Interviewer: What is the target, and where is the site?

Designer: It is an acyl carrier protein from Actinomycetes. The site is mostly helical, mixing hydrophobic side chains with several glutamates.

Interviewer: The target sequence is: MTTQAGAPEAAEAEDHVLRTIRKVISEIARIEPEELQLDSPVSGLRNVDSIILLEIVVRTEVELDIEIDEQDLFDISTVRDFLGFCRNATASKD

The starting binder, a nanobody, is: QVQLVETGGGLVQPGGSLRLSCTASGFTVSKYYMTWYRQAPGKQRELVAVILRGSGITNYTDSVRGRFTISRDNTKNMVYLQMNSLKPEDTAVYYCNVMGGESWGQGTQVTVSS

The predicted pose of the binder on its target:
Amino acid sequence: MTTQAGAPEAAEAEDHVLRTIRKVISEIARIEPEELQLDSPVSGLRNVDSIILLEIVVRTEVELDIEIDEQDLFDISTVRDFLGFCRNATASKD
Amino acid sequence: QVQLVETGGGLVQPGGSLRLSCTASGFTVSKYYMTWYRQAPGKQRELVAVILRGSGITNYTDSVRGRFTISRDNTKNMVYLQMNSLKPEDTAVYYCNVMGGESWGQGTQVTVSS
């Protein structure tokens, strides 16, 4: 009997970050969290203009206790982008 | 105690200008994304302008872009909204706050009528 192992060990921190991002976007843009996949737009959502995107960022920063680099804010297009910037900010915190 | 006091509102003709001021106490404005919101009668409060904490880069909702300018004076702990080319649809009570903040001042009334 052969068993294949391959569980990703780093997923737990990303689950919390992704869950927080989905929650915040859902509340502000009034979209069901289940509709937000990694390739889903953030800046392109119908209820999210460029200023509302900043509100999403700020609430996410508060929930995660991070500060996202301001230069990265203008590169947020998808949930995947936002997740990556949040992960980088989490890793940089001392 | 956090306190926000908005001033500078008034009655103005379309095409006119006003400068709103926000005096903040109990916190340092340069540490937060500072915002202006407005609320017209019977409508929800809407975000109008933001100034970023570090860079001081600004952004605006589309209906005011090119007409309104947010700025801050860190030495006086104040935030401003310069409003030019005012339109009747800009009529509202204007509030300043930290972005996402839940404590509100009384606001300042801006009325644009012909």

How are its mutants judged?

Designer: The structures, and every verdict on binding, are computed rather than measured. Each mutant is compared with the working design, the best so far. Numbering is sequential along each chain, not by an antibody scheme.

Interviewer: What about glutamine in place of the binder's Gly54, in CDR2, with tryptophan in place of Gly100, in CDR3?

Designer: Gly54's backbone hydrogen-bonds to target Glu70, while Gly100 has no lasting contact. The predicted effect is positive, and both replacements are kept. Gln54 retains that bond. Trp100 lies against target Ile28, Glu55, Val58 and Arg59 and hydrogen-bonds to that glutamate's backbone. Burying its broad ring plausibly helps, though neither replacement is isolated here.

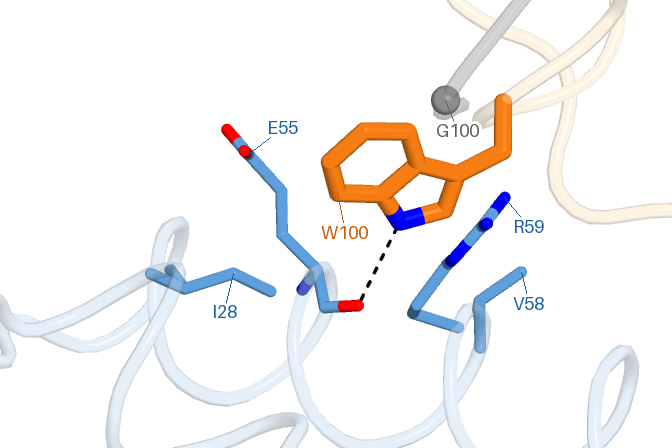
Tryptophan (orange) in place of Gly100 (gray), with target Ile28, Glu55, Val58 and Arg59 in blue. In every panel, a dashed line is a polar contact in that particular model; the description keeps to bonds found in a majority of the models.

Interviewer: And arginine in place of Tyr33, in CDR1, with glycine in place of Trp100?

Designer: Tyr33 touches target Val58 and Leu73, and Trp100 covers the patch just described. This mutant is far inferior by the score, with no reliable binding arrangement. Losing two aromatic rings may explain it, but their shares cannot be separated.

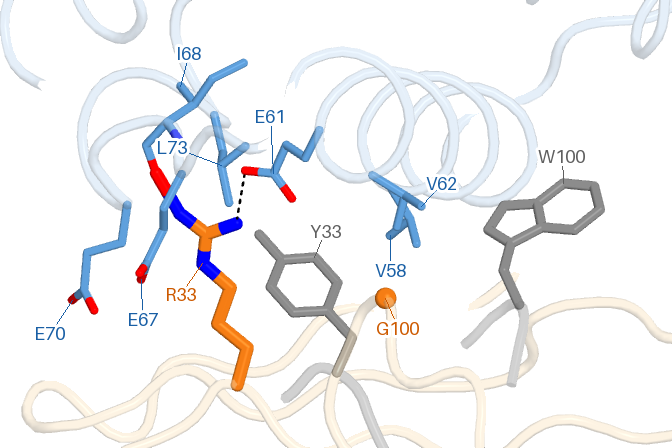
Arginine in place of Tyr33 and glycine in place of Trp100, with target Val58, Glu70 and Leu73.

Interviewer: Lysine in place of Ser55, in CDR2?

Designer: Ser55 hydrogen-bonds to target Glu70 through both backbone and side chain. The predicted effect is strongly negative, and the binder's placement becomes uncertain. Despite its complementary charge, lysine probably cannot reproduce the short hydroxyl's bond.

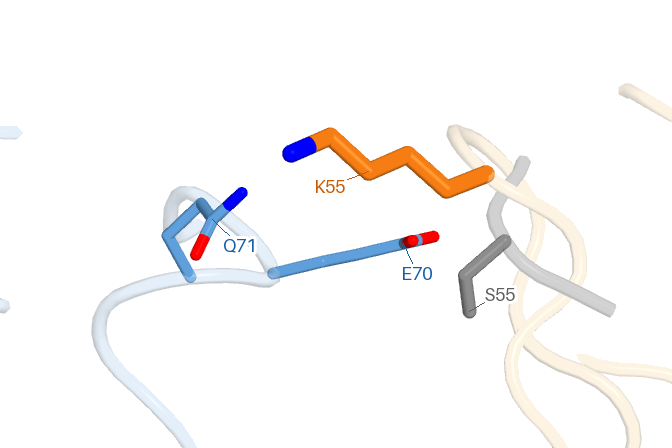
Lysine in place of Ser55, with target Glu70 and Gln71.

Interviewer: How about tryptophan in place of Tyr33?

Designer: The tyrosine rests on target Val58 and Leu73. The mutant is predicted to bind much more weakly. No dependable complex emerges, perhaps because the larger ring does not fit.

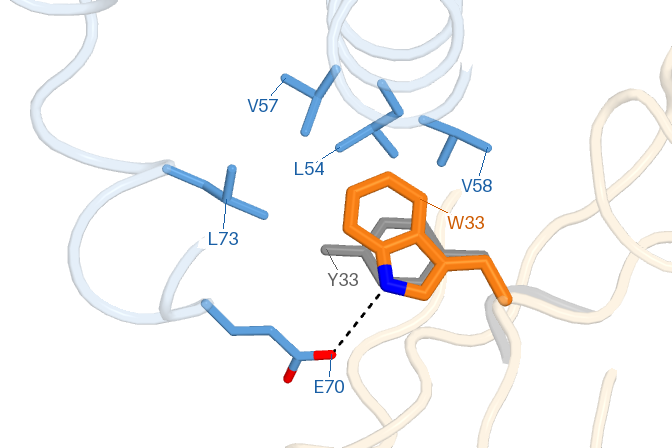
Tryptophan in place of Tyr33, with target Leu54, Val58 and Leu73.

Interviewer: Glutamine in place of Ile57, in CDR2?

Designer: Ile57 leans on target Phe74. By the score, little changes, and the working design keeps isoleucine. Glutamine only grazes that ring, and binder Tyr33 loses touch with target Leu73, suggesting neither contact is decisive.

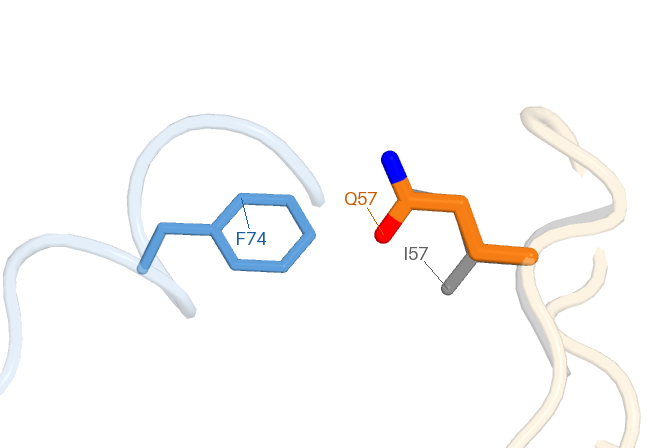
Glutamine in place of Ile57, with target Phe74.

Interviewer: What does threonine in place of Ser55 do?

Designer: Serine holds target Glu70 by backbone and hydroxyl. The mutant is predicted to bind more tightly and becomes the working design. Threonine preserves those bonds and also packs against the glutamate, probably through its extra methyl group.

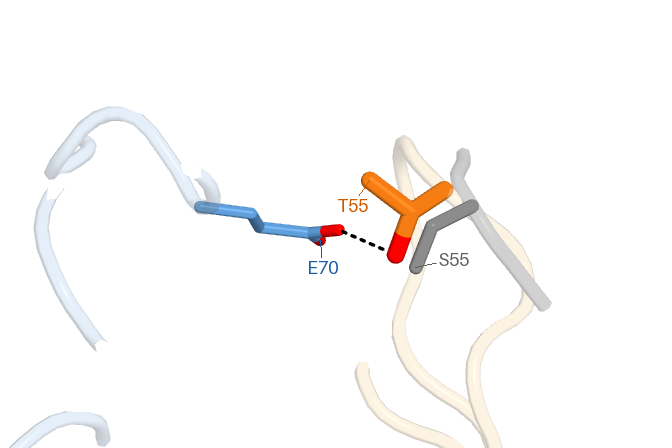
Threonine in place of Ser55, with target Glu70.

Interviewer: And isoleucine in place of Leu52, in CDR2?

Designer: Leu52 contacts target Leu54 and Glu70. The predicted effect is negative. Isoleucine reaches only the glutamate, which gains a salt bridge from binder Arg53 but loses hydrogen bonds from binder Arg53 and Gln54 and packing from Tyr33. Binder Asp62 also nears the like-charged target Asp49. Branching closer to the backbone may shift the fit.

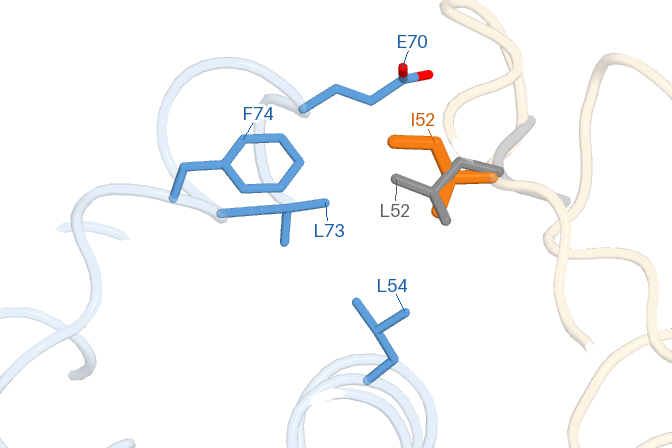
Isoleucine in place of Leu52, with target Leu54 and Glu70.

Interviewer: Tyrosine in place of Leu52?

Designer: Again, leucine touches target Leu54 and Glu70. This mutant is superior by the score and is carried forward. Tyrosine keeps both contacts and reaches target Leu73. Binder Tyr33 and Val50 now meet target Leu54, and Tyr33 hydrogen-bonds to target Glu70. The longer, flat side chain seems to fill space and settle its neighbours.

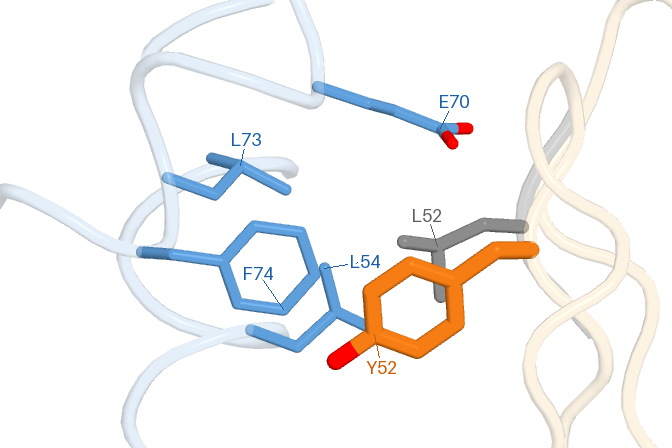
Tyrosine in place of Leu52, with target Leu54, Glu70 and Leu73.

Interviewer: What about serine in place of Thr55 with alanine in place of Trp100?

Designer: Thr55 grips target Glu70, and Trp100 spans target Ile28, Glu55, Val58 and Arg59. The pair's predicted effect is strongly negative. Serine keeps the hydrogen bonds without the packing, and alanine touches only target Arg59. Binder Tyr33 loses its hydrogen bond, and Tyr52 leaves target Leu73. Both replacements probably cost something, since serine has already proved inferior to threonine by the score.

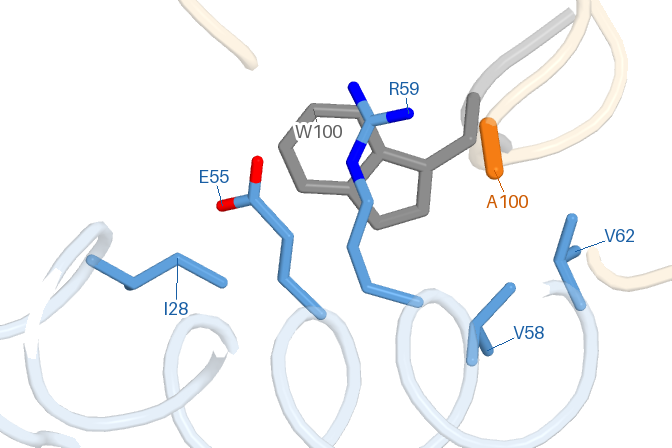
Alanine in place of Trp100, with target Ile28, Glu55, Val58 and Arg59.

Interviewer: Arginine in place of Val50, in CDR2?

Designer: Val50 sits against target Leu54. The mutant is far inferior by the score and cannot be placed with confidence. A long, charged side chain likely suits this hydrophobic spot poorly.

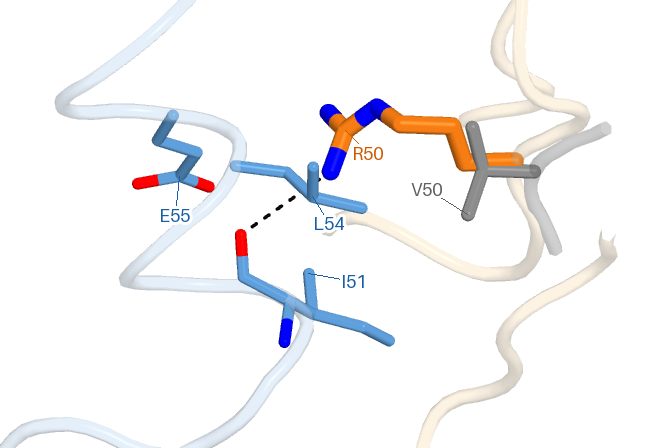
Arginine in place of Val50, with target Ile51, Leu54 and Glu55.

Interviewer: How does methionine in place of Trp100 fare?

Designer: Tryptophan covers target Ile28, Glu55, Val58 and Arg59. The mutant is predicted to bind more weakly. Methionine retains only Val58 and Arg59 of that patch, and binder Tyr52 loses target Leu73. This single replacement suggests that the ring's breadth and its hydrogen bond matter beyond simple hydrophobicity.

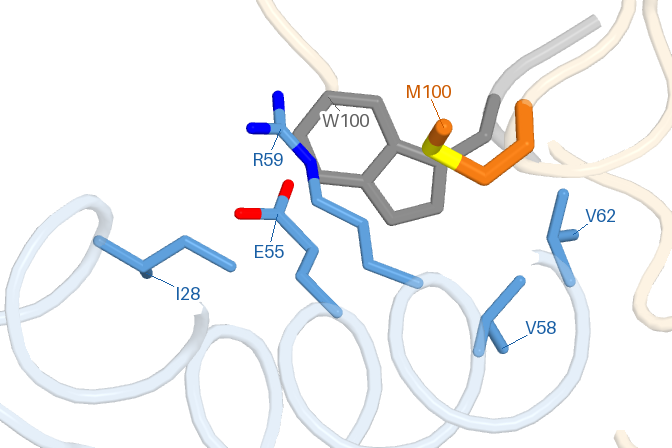
Methionine in place of Trp100, with target Ile28, Glu55, Val58 and Arg59.

Interviewer: And lysine in place of Gln54 with alanine in place of Trp100?

Designer: By now Gln54 also packs against target Glu70 and bonds to its backbone, while Trp100 holds its usual patch. The predicted effect is negative. Lysine drops that extra bond, and alanine merely brushes target Val58 and Arg59. Target Glu70 loses its bond from binder Tyr33 but gains a salt bridge from Arg53, and binder Tyr52 leaves target Leu73. The missing ring is a likely cause, though not isolated.

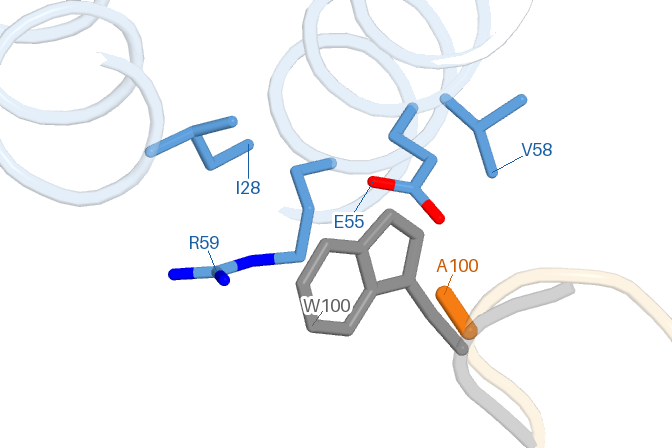
Alanine in place of Trp100, with target Ile28, Glu55, Val58 and Arg59.

Interviewer: Serine in place of Gln54?

Designer: Glutamine packs against target Glu70 and bonds through backbone and side chain. The predicted effect is about neutral, so Gln54 stays. Serine keeps all but the side-chain bond, which therefore seems dispensable.

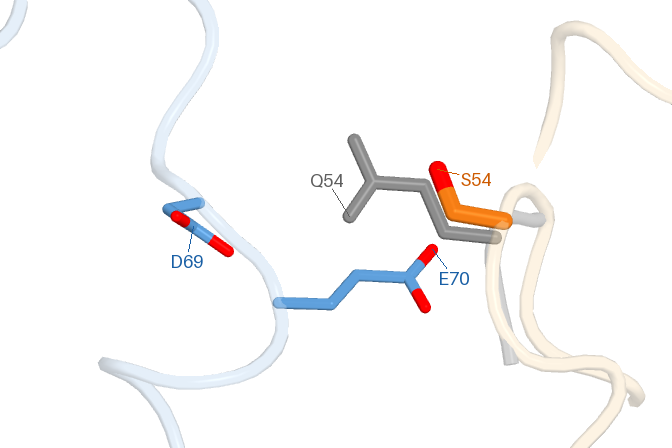
Serine in place of Gln54, with target Asp69 and Glu70.

Interviewer: What about histidine in place of Met99, in CDR3?

Designer: Met99 lies along target Leu54, Glu55 and Val58. The mutant is predicted to bind far more weakly. Histidine touches only the valine. Binder Trp100 shifts onto target Leu54, losing its hydrogen bond and target Ile28 and Arg59, while binder Val50 picks up target Ile51. A rigid, polar ring apparently cannot follow the helix as flexible methionine does.

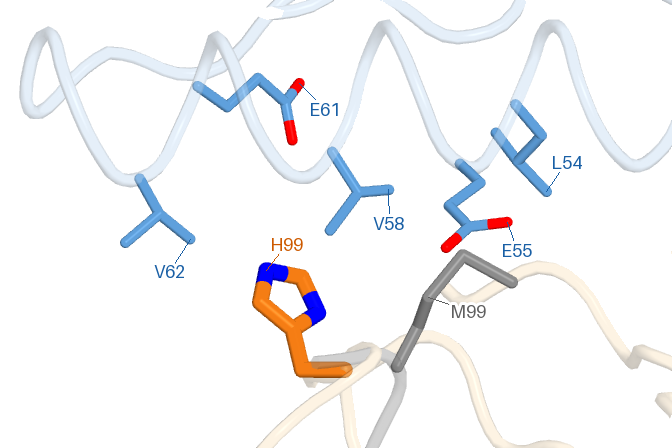
Histidine in place of Met99, with target Leu54, Glu55 and Val58.

Interviewer: Glutamine in place of Arg53, in CDR2?

Designer: Arg53 forms a salt bridge with target Glu61, bonds to the backbone of target Ile68, and reaches target Glu70 through its own backbone. By the score, the mutant is greatly inferior. Glutamine just skims target Glu70, and binder Tyr52 loses target Leu73. This acidic edge probably needs arginine's charge and reach.

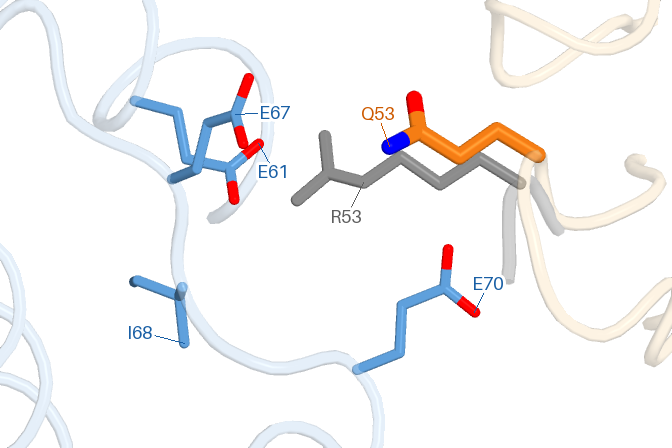
Glutamine in place of Arg53, with target Glu61, Ile68 and Glu70.

Interviewer: And isoleucine in place of Tyr33?

Designer: Tyr33 now contacts target Leu54, Val58 and Glu70, hydrogen-bonding to the last. The predicted effect is sharply negative. Isoleucine keeps only the leucine. Binder Tyr52 loses target Leu73, although framework Leu47 gains target Glu55. With tryptophan also faring badly, tyrosine's particular size and hydroxyl seem to matter.

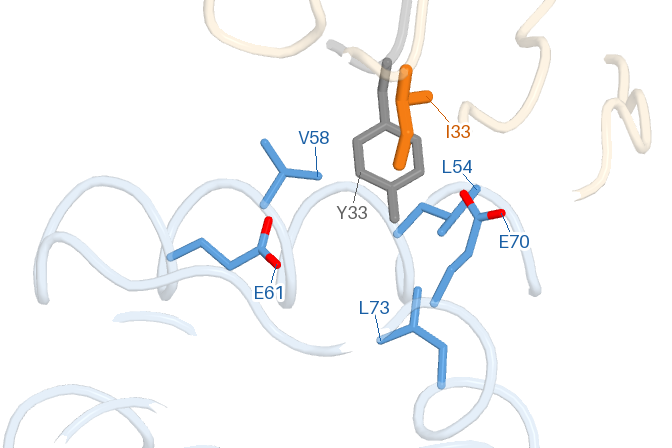
Isoleucine in place of Tyr33, with target Leu54, Val58 and Glu70.

Interviewer: Tryptophan in place of Tyr52 with glutamate in place of Arg53?

Designer: Tyr52 touches target Leu54, Glu70 and Leu73, and Arg53 engages target Glu61, Ile68 and Glu70. The mutant is predicted to bind much more weakly, with no trustworthy arrangement. Charge repulsion is plausible, as is crowding by the larger ring, but neither is isolated.

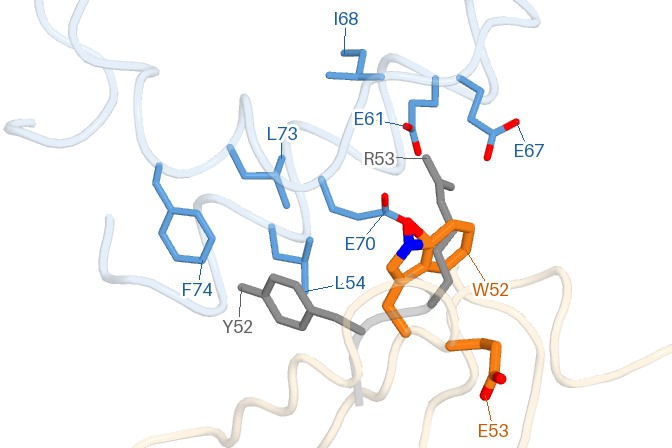
Tryptophan in place of Tyr52 and glutamate in place of Arg53, with target Leu54, Glu61, Glu70 and Leu73.

Interviewer: Which design is best overall?

Designer: The one carrying Tyr52, Gln54, Thr55 and Trp100. It is far superior to the start by the score, and its interface is confidently predicted.

Its sequence is: QVQLVETGGGLVQPGGSLRLSCTASGFTVSKYYMTWYRQAPGKQRELVAVIYRQTGITNYTDSVRGRFTISRDNTKNMVYLQMNSLKPEDTAVYYCNVMWGESWGQGTQVTVSS

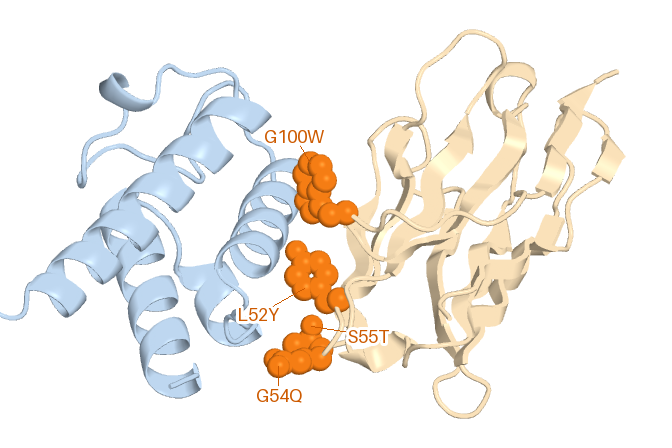
The final complex, with the target pale blue, the binder pale orange and the side chains that differ from the start as orange spheres.

Interviewer: So what does this target want from a binder?

Designer: The predictions favor covering the helical face around target Leu54 and Val58 with tyrosines at binder positions 33 and 52, a small hydrophobic residue at 50, flexible methionine at 99 and broad tryptophan at 100. For the acidic edge, they favor binder Arg53 reaching target Glu61, and the CDR2 backbone and Thr55's hydroxyl holding target Glu70. Binder positions 54 and 57 appear more tolerant.

They disfavor shrinking the binder's Trp100, replacing Tyr33 or removing Arg53's charge, as well as isoleucine at 52, histidine at 99, and long, positive side chains at 50 or 55, even against so acidic a target.